Student: The target is archaeal elongation factor 1-beta: MARVIVTLKVMPSDPSVDLDKISKEAEKIISDFEGTIMENTKQPIGFGLVALHIKFNMDENKGSTDPIEDLIKQAEGVESVEVIAISRAFG

The starting binder is: SNLKALVSPEFARRFREEVERAARRAREAGAPARDLYRIAGLASLFQVVVNADEIMLPESKARRYMEAIRPLAREFLSGEMAARVERILS

Here is the predicted structure of the unmutated complex.
């Protein structure tokens, strides 16, 4: 069963937003779609702004990550969500 | 058609220059931090679309992200650049 590895970039709406809370909510959403978290890191993006990079894998046949992206974007304090990398897992 | 084929190197360079200027102007004007995040999101979405083949992004998702760019380009970039975004999506 082939897995895909996806990296999401999650932008908070404001520097005061609790990134750890967003991170936990995003991880729950991903797990609800049977994804497995591989990495979850805070990445500086300039001007004192910080984004989350969340790497996970999921079954290639589970379809698009669009519903995951949409649900995370609806979380309180999230400005935007996009996929920044996709690759295949072998093995 | 392939969305990436419609984004010329000149368009990409100009787009990035305008986004950088928008971010600088917003910061110098004391804009709300939310606007800085929206401009950063605009930059990030565009970079993903430009690199779609390298990151194996499906064309449908690249188009979806270009659709998300449209209102941000209207708000933060020049009218000429916003019109170019509209032409790509038409």
């Amino acid at each position: 069963m082939a897995r895909v590895i996806v990296t999401l970039k999650v932008m908070p709406s404001d520097p005061s937003v609790d990134l750890d809370k967003i991170s936990k909510e995003a991880e729950k959403i991903i797990s609800d779609f049977e994804g497995t978290i591989m990495e979850n890191t805070k990445q500086p993006i300039g001007f004192g702004l910080v984004a989350l990079h969340i790497k996970f894998n999921m079954d290639e046949n589970k379809g698009s990550t669009d519903p995951i992206e949409d649900l995370i974007k609806q979380a309180e304090g999230v400005e935007s969500v996009e996929v920044i990398a996709i690759s295949r897992a072998f093995g | 058609s392939n969305l990436k084929a419609l984004v010329s190197p000149e368009f990409a360079r100009r787009f990035r220059e305008e986004v950088e200027r928008a971010a600088r102007r917003a910061r110098e004007a004391g804009a709300p931090a939310r606007d800085l995040y929206r401009i950063a999101g605009l930059a990030s979405l565009f970079q993903v679309v430009v690199n779609a083949d390298e990151i194996m992004l499906p064309e449908s998702k690249a188009r979806r992200y270009m659709e998300a760019i449209r209102p941000l380009a209207r708000e933060f970039l020049s009218g000429e650049m916003a019109a170019r975004v509209e032409r790509i999506l038409s």

How does it sit?

Tutor: Binder helix 2 lies across the target's strands, with Tyr37 nestled among target Met11, Ile45 and Leu49. Helix 1 reaches target Phe47, and helix 3 meets a patch of acidic residues. All structures and binding effects here are computed estimates, not measurements.

Student: The first step is Y37D/R38N. Binder Tyr37 covers target Met11 through Pro15, Ile45 and Leu49 and hydrogen-bonds to Val50's backbone, while Arg38 salt-bridges target Glu79. Does this help or harm?

Tutor: It harms predicted binding greatly, leaving no reliable pose. Losing the aromatic ring is a plausible cause, but the arginine goes too.

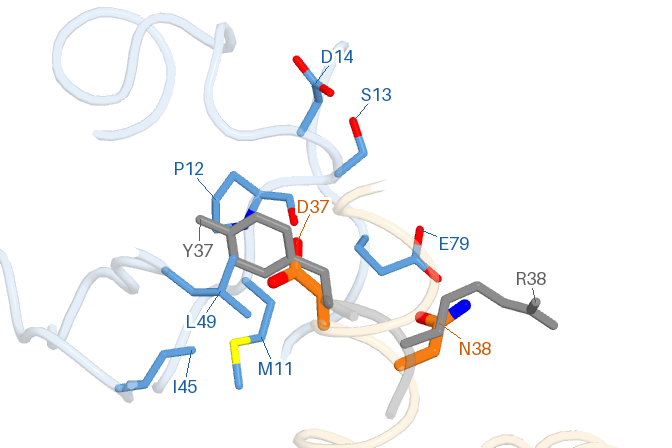
Y37D/R38N overlaid on the starting pose, with old side chains gray, new ones orange and target residues, including Met11, Ile45 and Glu79, blue. Throughout, dashed lines are the polar contacts of just the one model drawn; the text follows the consensus of the predictions, so the two can differ.

Student: R38P/V48K replaces that arginine and binder Val48, which rests against target Ile84. Would binding suffer?

Tutor: Yes, severely, the prediction says. No dependable pose emerges. Proline may disrupt helix 2, and lysine may suit the nonpolar contact poorly.

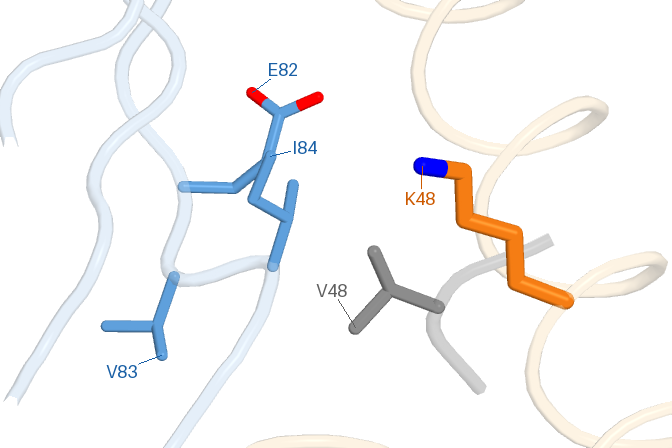
V48K overlaid on the starting pose near target Glu82, Val83 and Ile84.

Student: Suppose M56G is introduced, where the binder's loop residue Met56 grazes target Ile86 and Ser87. What happens?

Tutor: Predicted binding improves, making this the incumbent, the design that further steps build on. Gly56 only brushes target Ile86, but binder Ile55 gains packing against target Ala85 and Ile86. Perhaps glycine's flexibility lets its neighbor settle.

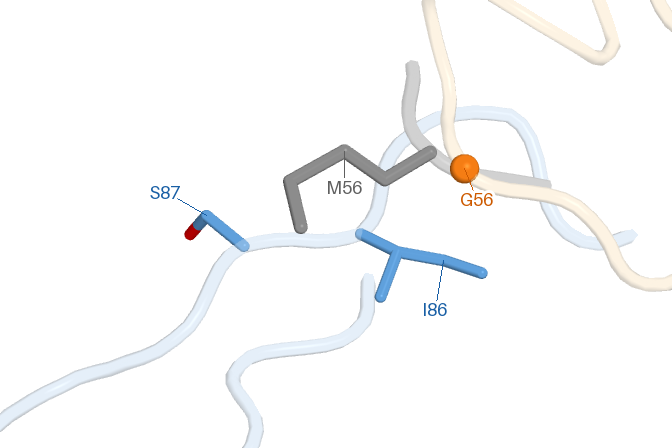
M56G beside target Ile86 and Ser87.

Student: Binder Leu45 lies against target Glu82, and Arg64 pairs with target Asp66 and Asp70. Tell me plainly whether L45V/R64L helps or harms.

Tutor: It does great harm to modelled binding. Val45 hardly reaches Glu82, and Leu64 makes no lasting contact. Shorter reach and lost charge pairing could each contribute.

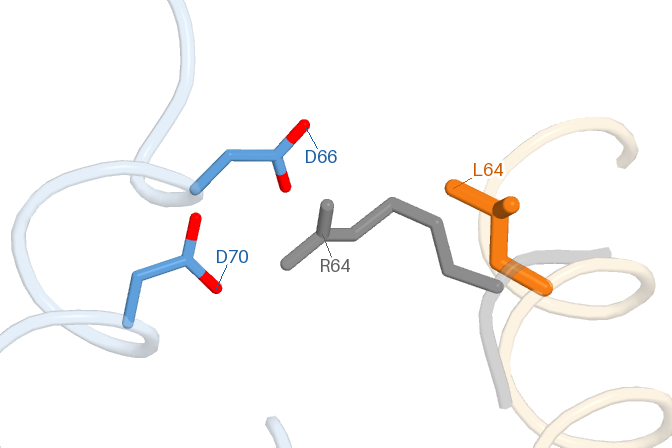
R64L near target Asp66 and Asp70.

Student: L45I/I55W changes that leucine and binder Ile55, which touches target Ile84, Ala85 and Ile86. Would binding suffer?

Tutor: Yes, it is predicted to fall sharply. Ile45 still meets Glu82, but Trp55 loses Ile86, and binder Ser44 loses its hydrogen bond to Glu82. Tryptophan may fit this strand poorly, though this step cannot separate the replacements.

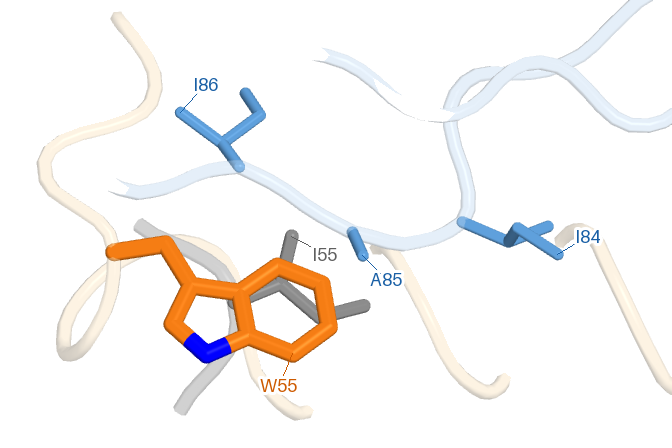
I55W against target Ile84, Ala85 and Ile86.

Student: Suppose that same isoleucine is shortened, with I55V alone?

Tutor: Little change is predicted, so the incumbent stays. Val55 touches target Ile84 and Ala85 and forms a backbone hydrogen bond with Ile86. The extra carbon seems dispensable.

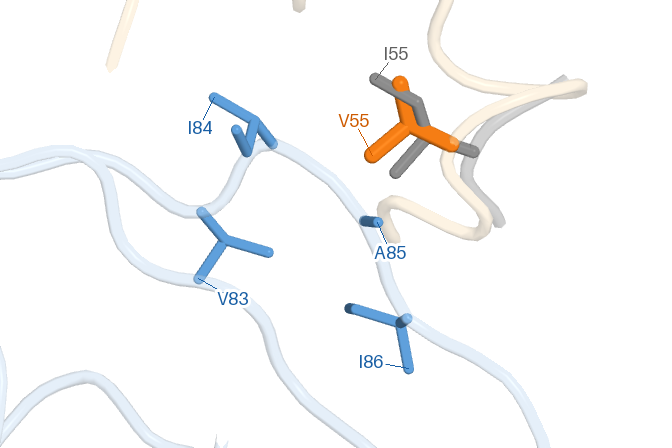
I55V along target Val83 through Ile86.

Student: Binder Lys61 salt-bridges target Asp66 and Glu69, hydrogen-bonds to Thr65 and leans on Val83. Does K61W help or harm?

Tutor: It harms computed binding badly, and the binder cannot be placed with confidence. This acidic patch probably needs the flexible, positive side chain that tryptophan takes away.

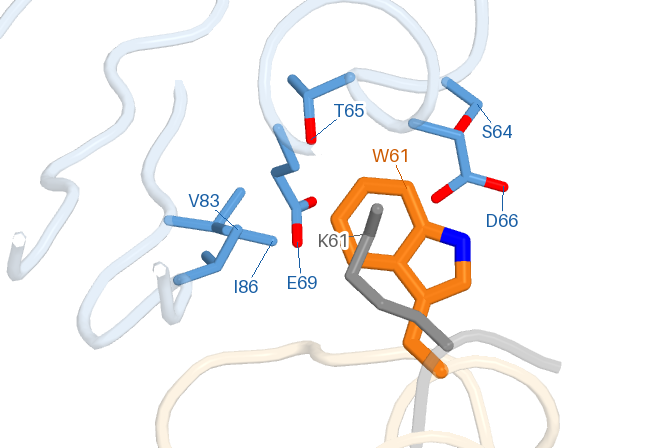
K61W near target Thr65, Asp66, Glu69 and Val83.

Student: Binder Val19 has no stable target contact, and Gly41 just skims target Met11, Ser80 and Glu82. With V19L/G41R, would binding suffer?

Tutor: No, it is actually predicted to improve, and this becomes the incumbent. Arg41 lies against Met11 and Ser80 and salt-bridges Glu82. Leu19 grazes target Phe47, which gains packing from binder Ala23 and a hydrogen bond from Arg27 to its backbone. Arginine plausibly fills a gap with a complementary charge, but either replacement may contribute.

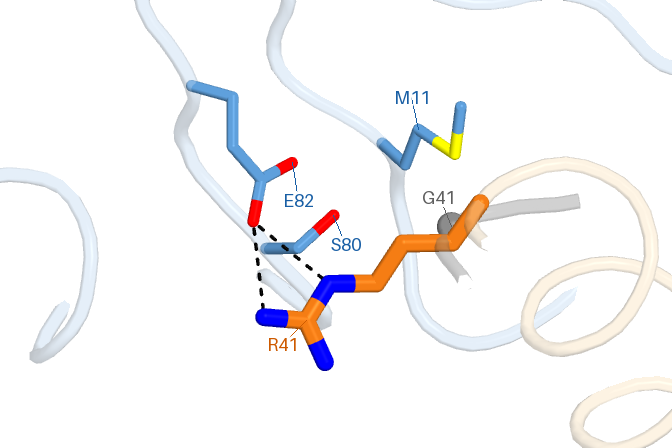
G41R among target Met11, Ser80 and Glu82.

Student: Binder Ile39 touches target Phe47, and Ala40 sits against target Met11, Ile45 and Phe47. What would I39T/A40I do?

Tutor: Binding is expected to weaken. Neither new residue holds Phe47, although Ile40 keeps Met11 and Ile45. Uncovering that ring may be the cost.

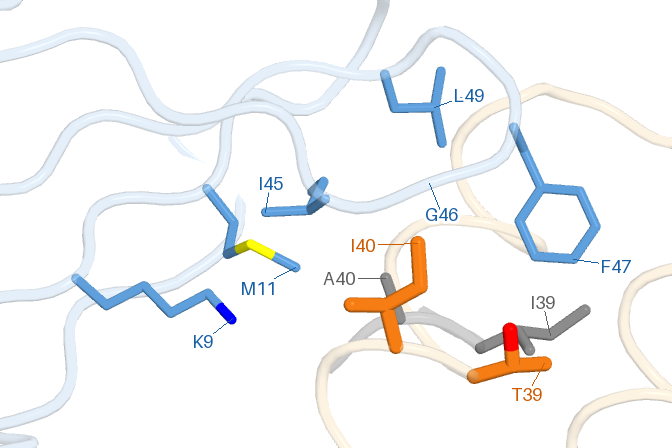
I39T/A40I near target Met11, Ile45 and Phe47.

Student: E20W/A40K replaces that alanine and binder Glu20, which scarcely reaches target Phe47. Help or harm?

Tutor: Harm, by prediction. Trp20 meets Phe47, and Lys40 keeps alanine's partners while hydrogen-bonding to target Ile45's backbone. However, binder Ile39 loses Phe47, and Ser44 loses its bond to target Lys9. The larger residues may displace useful contacts.

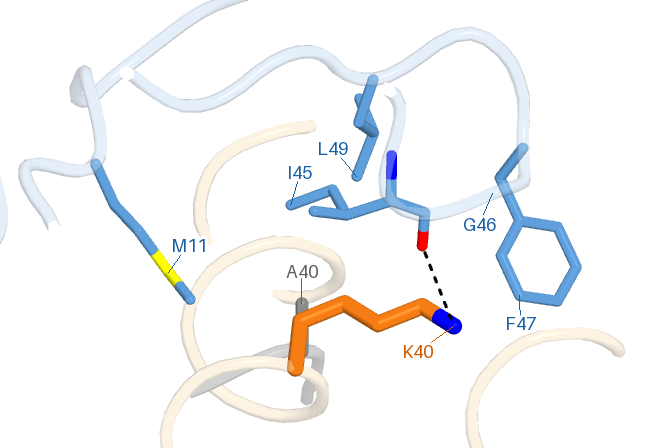
A40K beside target Met11, Ile45 and Phe47.

Student: A40K/R41E changes Ala40 along with binder Arg41, the partner of target Glu82. Would binding suffer?

Tutor: Yes, modelled binding drops. Lys40 sits as before, while Glu41 loses the salt bridge and lies near target Glu79. Repulsion between those acids probably adds to any cost of the lysine.

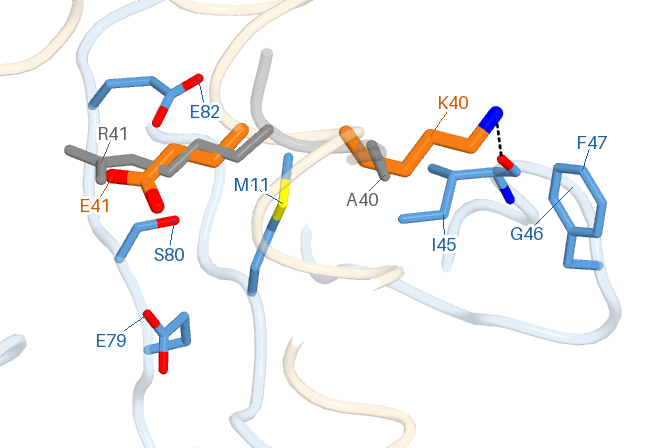
A40K/R41E near target Ile45, Phe47, Glu79 and Glu82.

Student: Suppose A40P/R64K is introduced, altering the same alanine and binder Arg64, now paired with target Asp66?

Tutor: Predicted binding weakens. Pro40 trades target Met11 for Leu49, Lys64 has no steady partner, and binder Arg27 leaves target Phe47. Helix distortion or the lost salt bridge could be responsible.

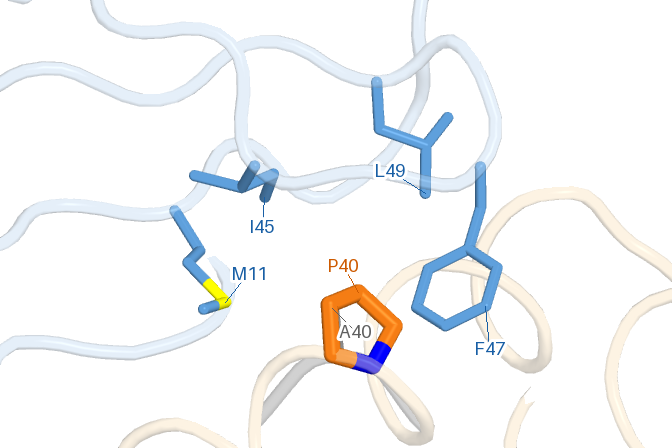
A40P among target Met11, Ile45, Phe47 and Leu49.

Student: Binder Glu20 brushes target Phe47, and Leu36 rests on target Leu49. Does E20D/L36F help or harm?

Tutor: Neither, really, in the prediction, so it is not kept. Asp20 makes no lasting contact. Phe36 reaches both Phe47 and Leu49, but binder Arg27 loses Phe47, so gains and losses may cancel.

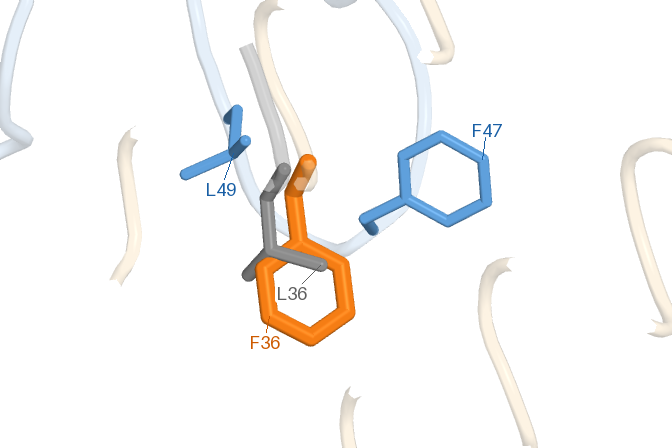
L36F beside target Phe47 and Leu49.

Student: Binder Ile55 now touches target Ile84 and bonds to Ile86's backbone. If I55F were made, would binding suffer?

Tutor: No, it is computed to hold steady, and the incumbent stays. Phe55 loses the packing but keeps the backbone bond, which may matter more.

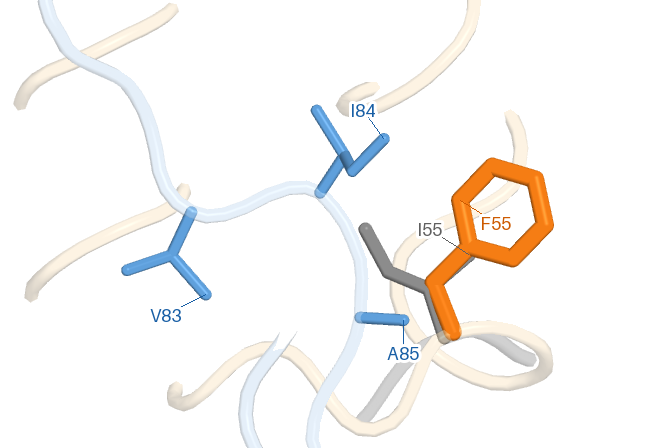
I55F near target Val83, Ile84 and Ala85.

Student: Suppose S44T/I55V changes that isoleucine together with binder Ser44, which hydrogen-bonds to target Lys9. What happens?

Tutor: Binding is expected to improve, giving a new incumbent. Thr44 packs against Lys9 in place of the hydrogen bond, Val55 meets target Ala85 and keeps the backbone bond, and binder Arg41 adds packing against target Glu82. Since I55V alone changed little, threonine may be responsible, though that comparison used an earlier incumbent.

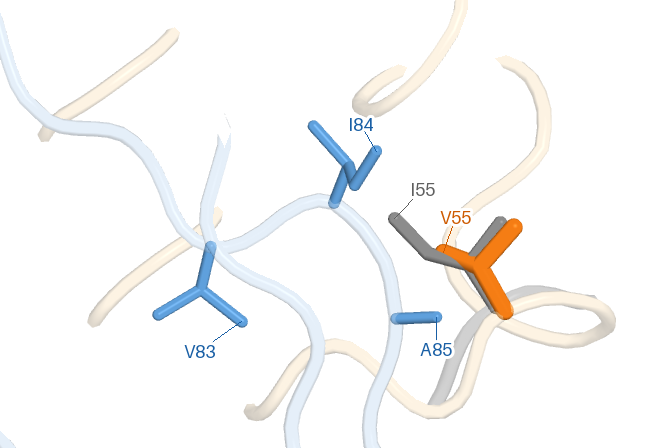
I55V beside target Val83, Ile84 and Ala85.

Student: Does L45I alone help or harm, where binder Leu45 meets target Glu82?

Tutor: Neither, as modelled, and leucine stays. Ile45 keeps the same contact. That points toward tryptophan as the trouble in L45I/I55W.

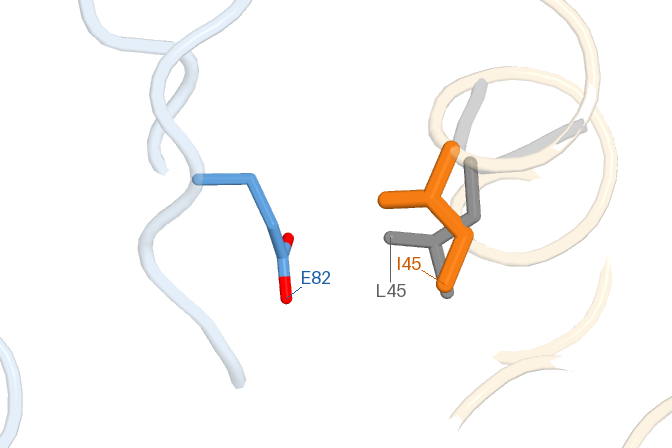
L45I against target Glu82.

Student: Binder Ala33 rests on target Pro15. Would binding suffer with A33K?

Tutor: No, predicted binding is about level, and the incumbent stands. Lys33 still touches Pro15 and forms no salt bridge with nearby target Asp14, so its charge seems to add little.

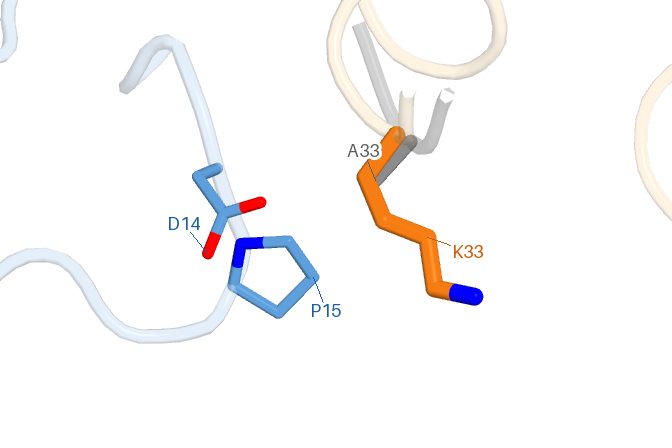
A33K near target Asp14 and Pro15.

Student: Which design comes out best?

Tutor: The one carrying V19L/G41R/S44T/I55V/M56G, with a confidently modelled interface and far better predicted binding than the start: SNLKALVSPEFARRFREELERAARRAREAGAPARDLYRIARLATLFQVVVNADEVGLPESKARRYMEAIRPLAREFLSGEMAARVERILS

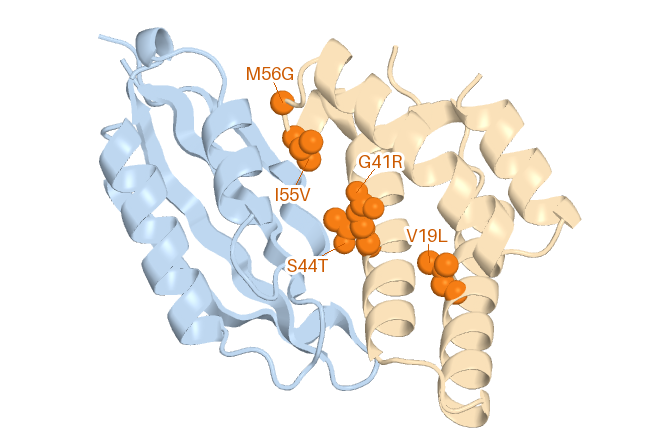
The final complex, with the target pale blue, the binder pale orange and side chains that differ from the start as orange spheres.

Student: So what does this target want from a binder?

Tutor: The predictions favor nonpolar cover for target Met11, Ile45, Phe47 and Leu49, supplied by an aromatic at binder position 37, a hydrophobic residue at 39 and a small one at 40. They favor positive side chains facing the target's acids, most clearly binder Lys61, and probably arginine at 38, 41 and 64. Along the target's strands, they favor binder Thr44, leucine or isoleucine at 45, nonpolar Val48, and a backbone hydrogen bond from position 55 with glycine next door. Valine, isoleucine and phenylalanine all fit at 55.

They disfavor tryptophan at 61 and probably at 55, acids at 37 or 41, larger residues at 40, and proline within helix 2. Apart from K61W, those cautions come from paired replacements, so the blame for each remains an inference.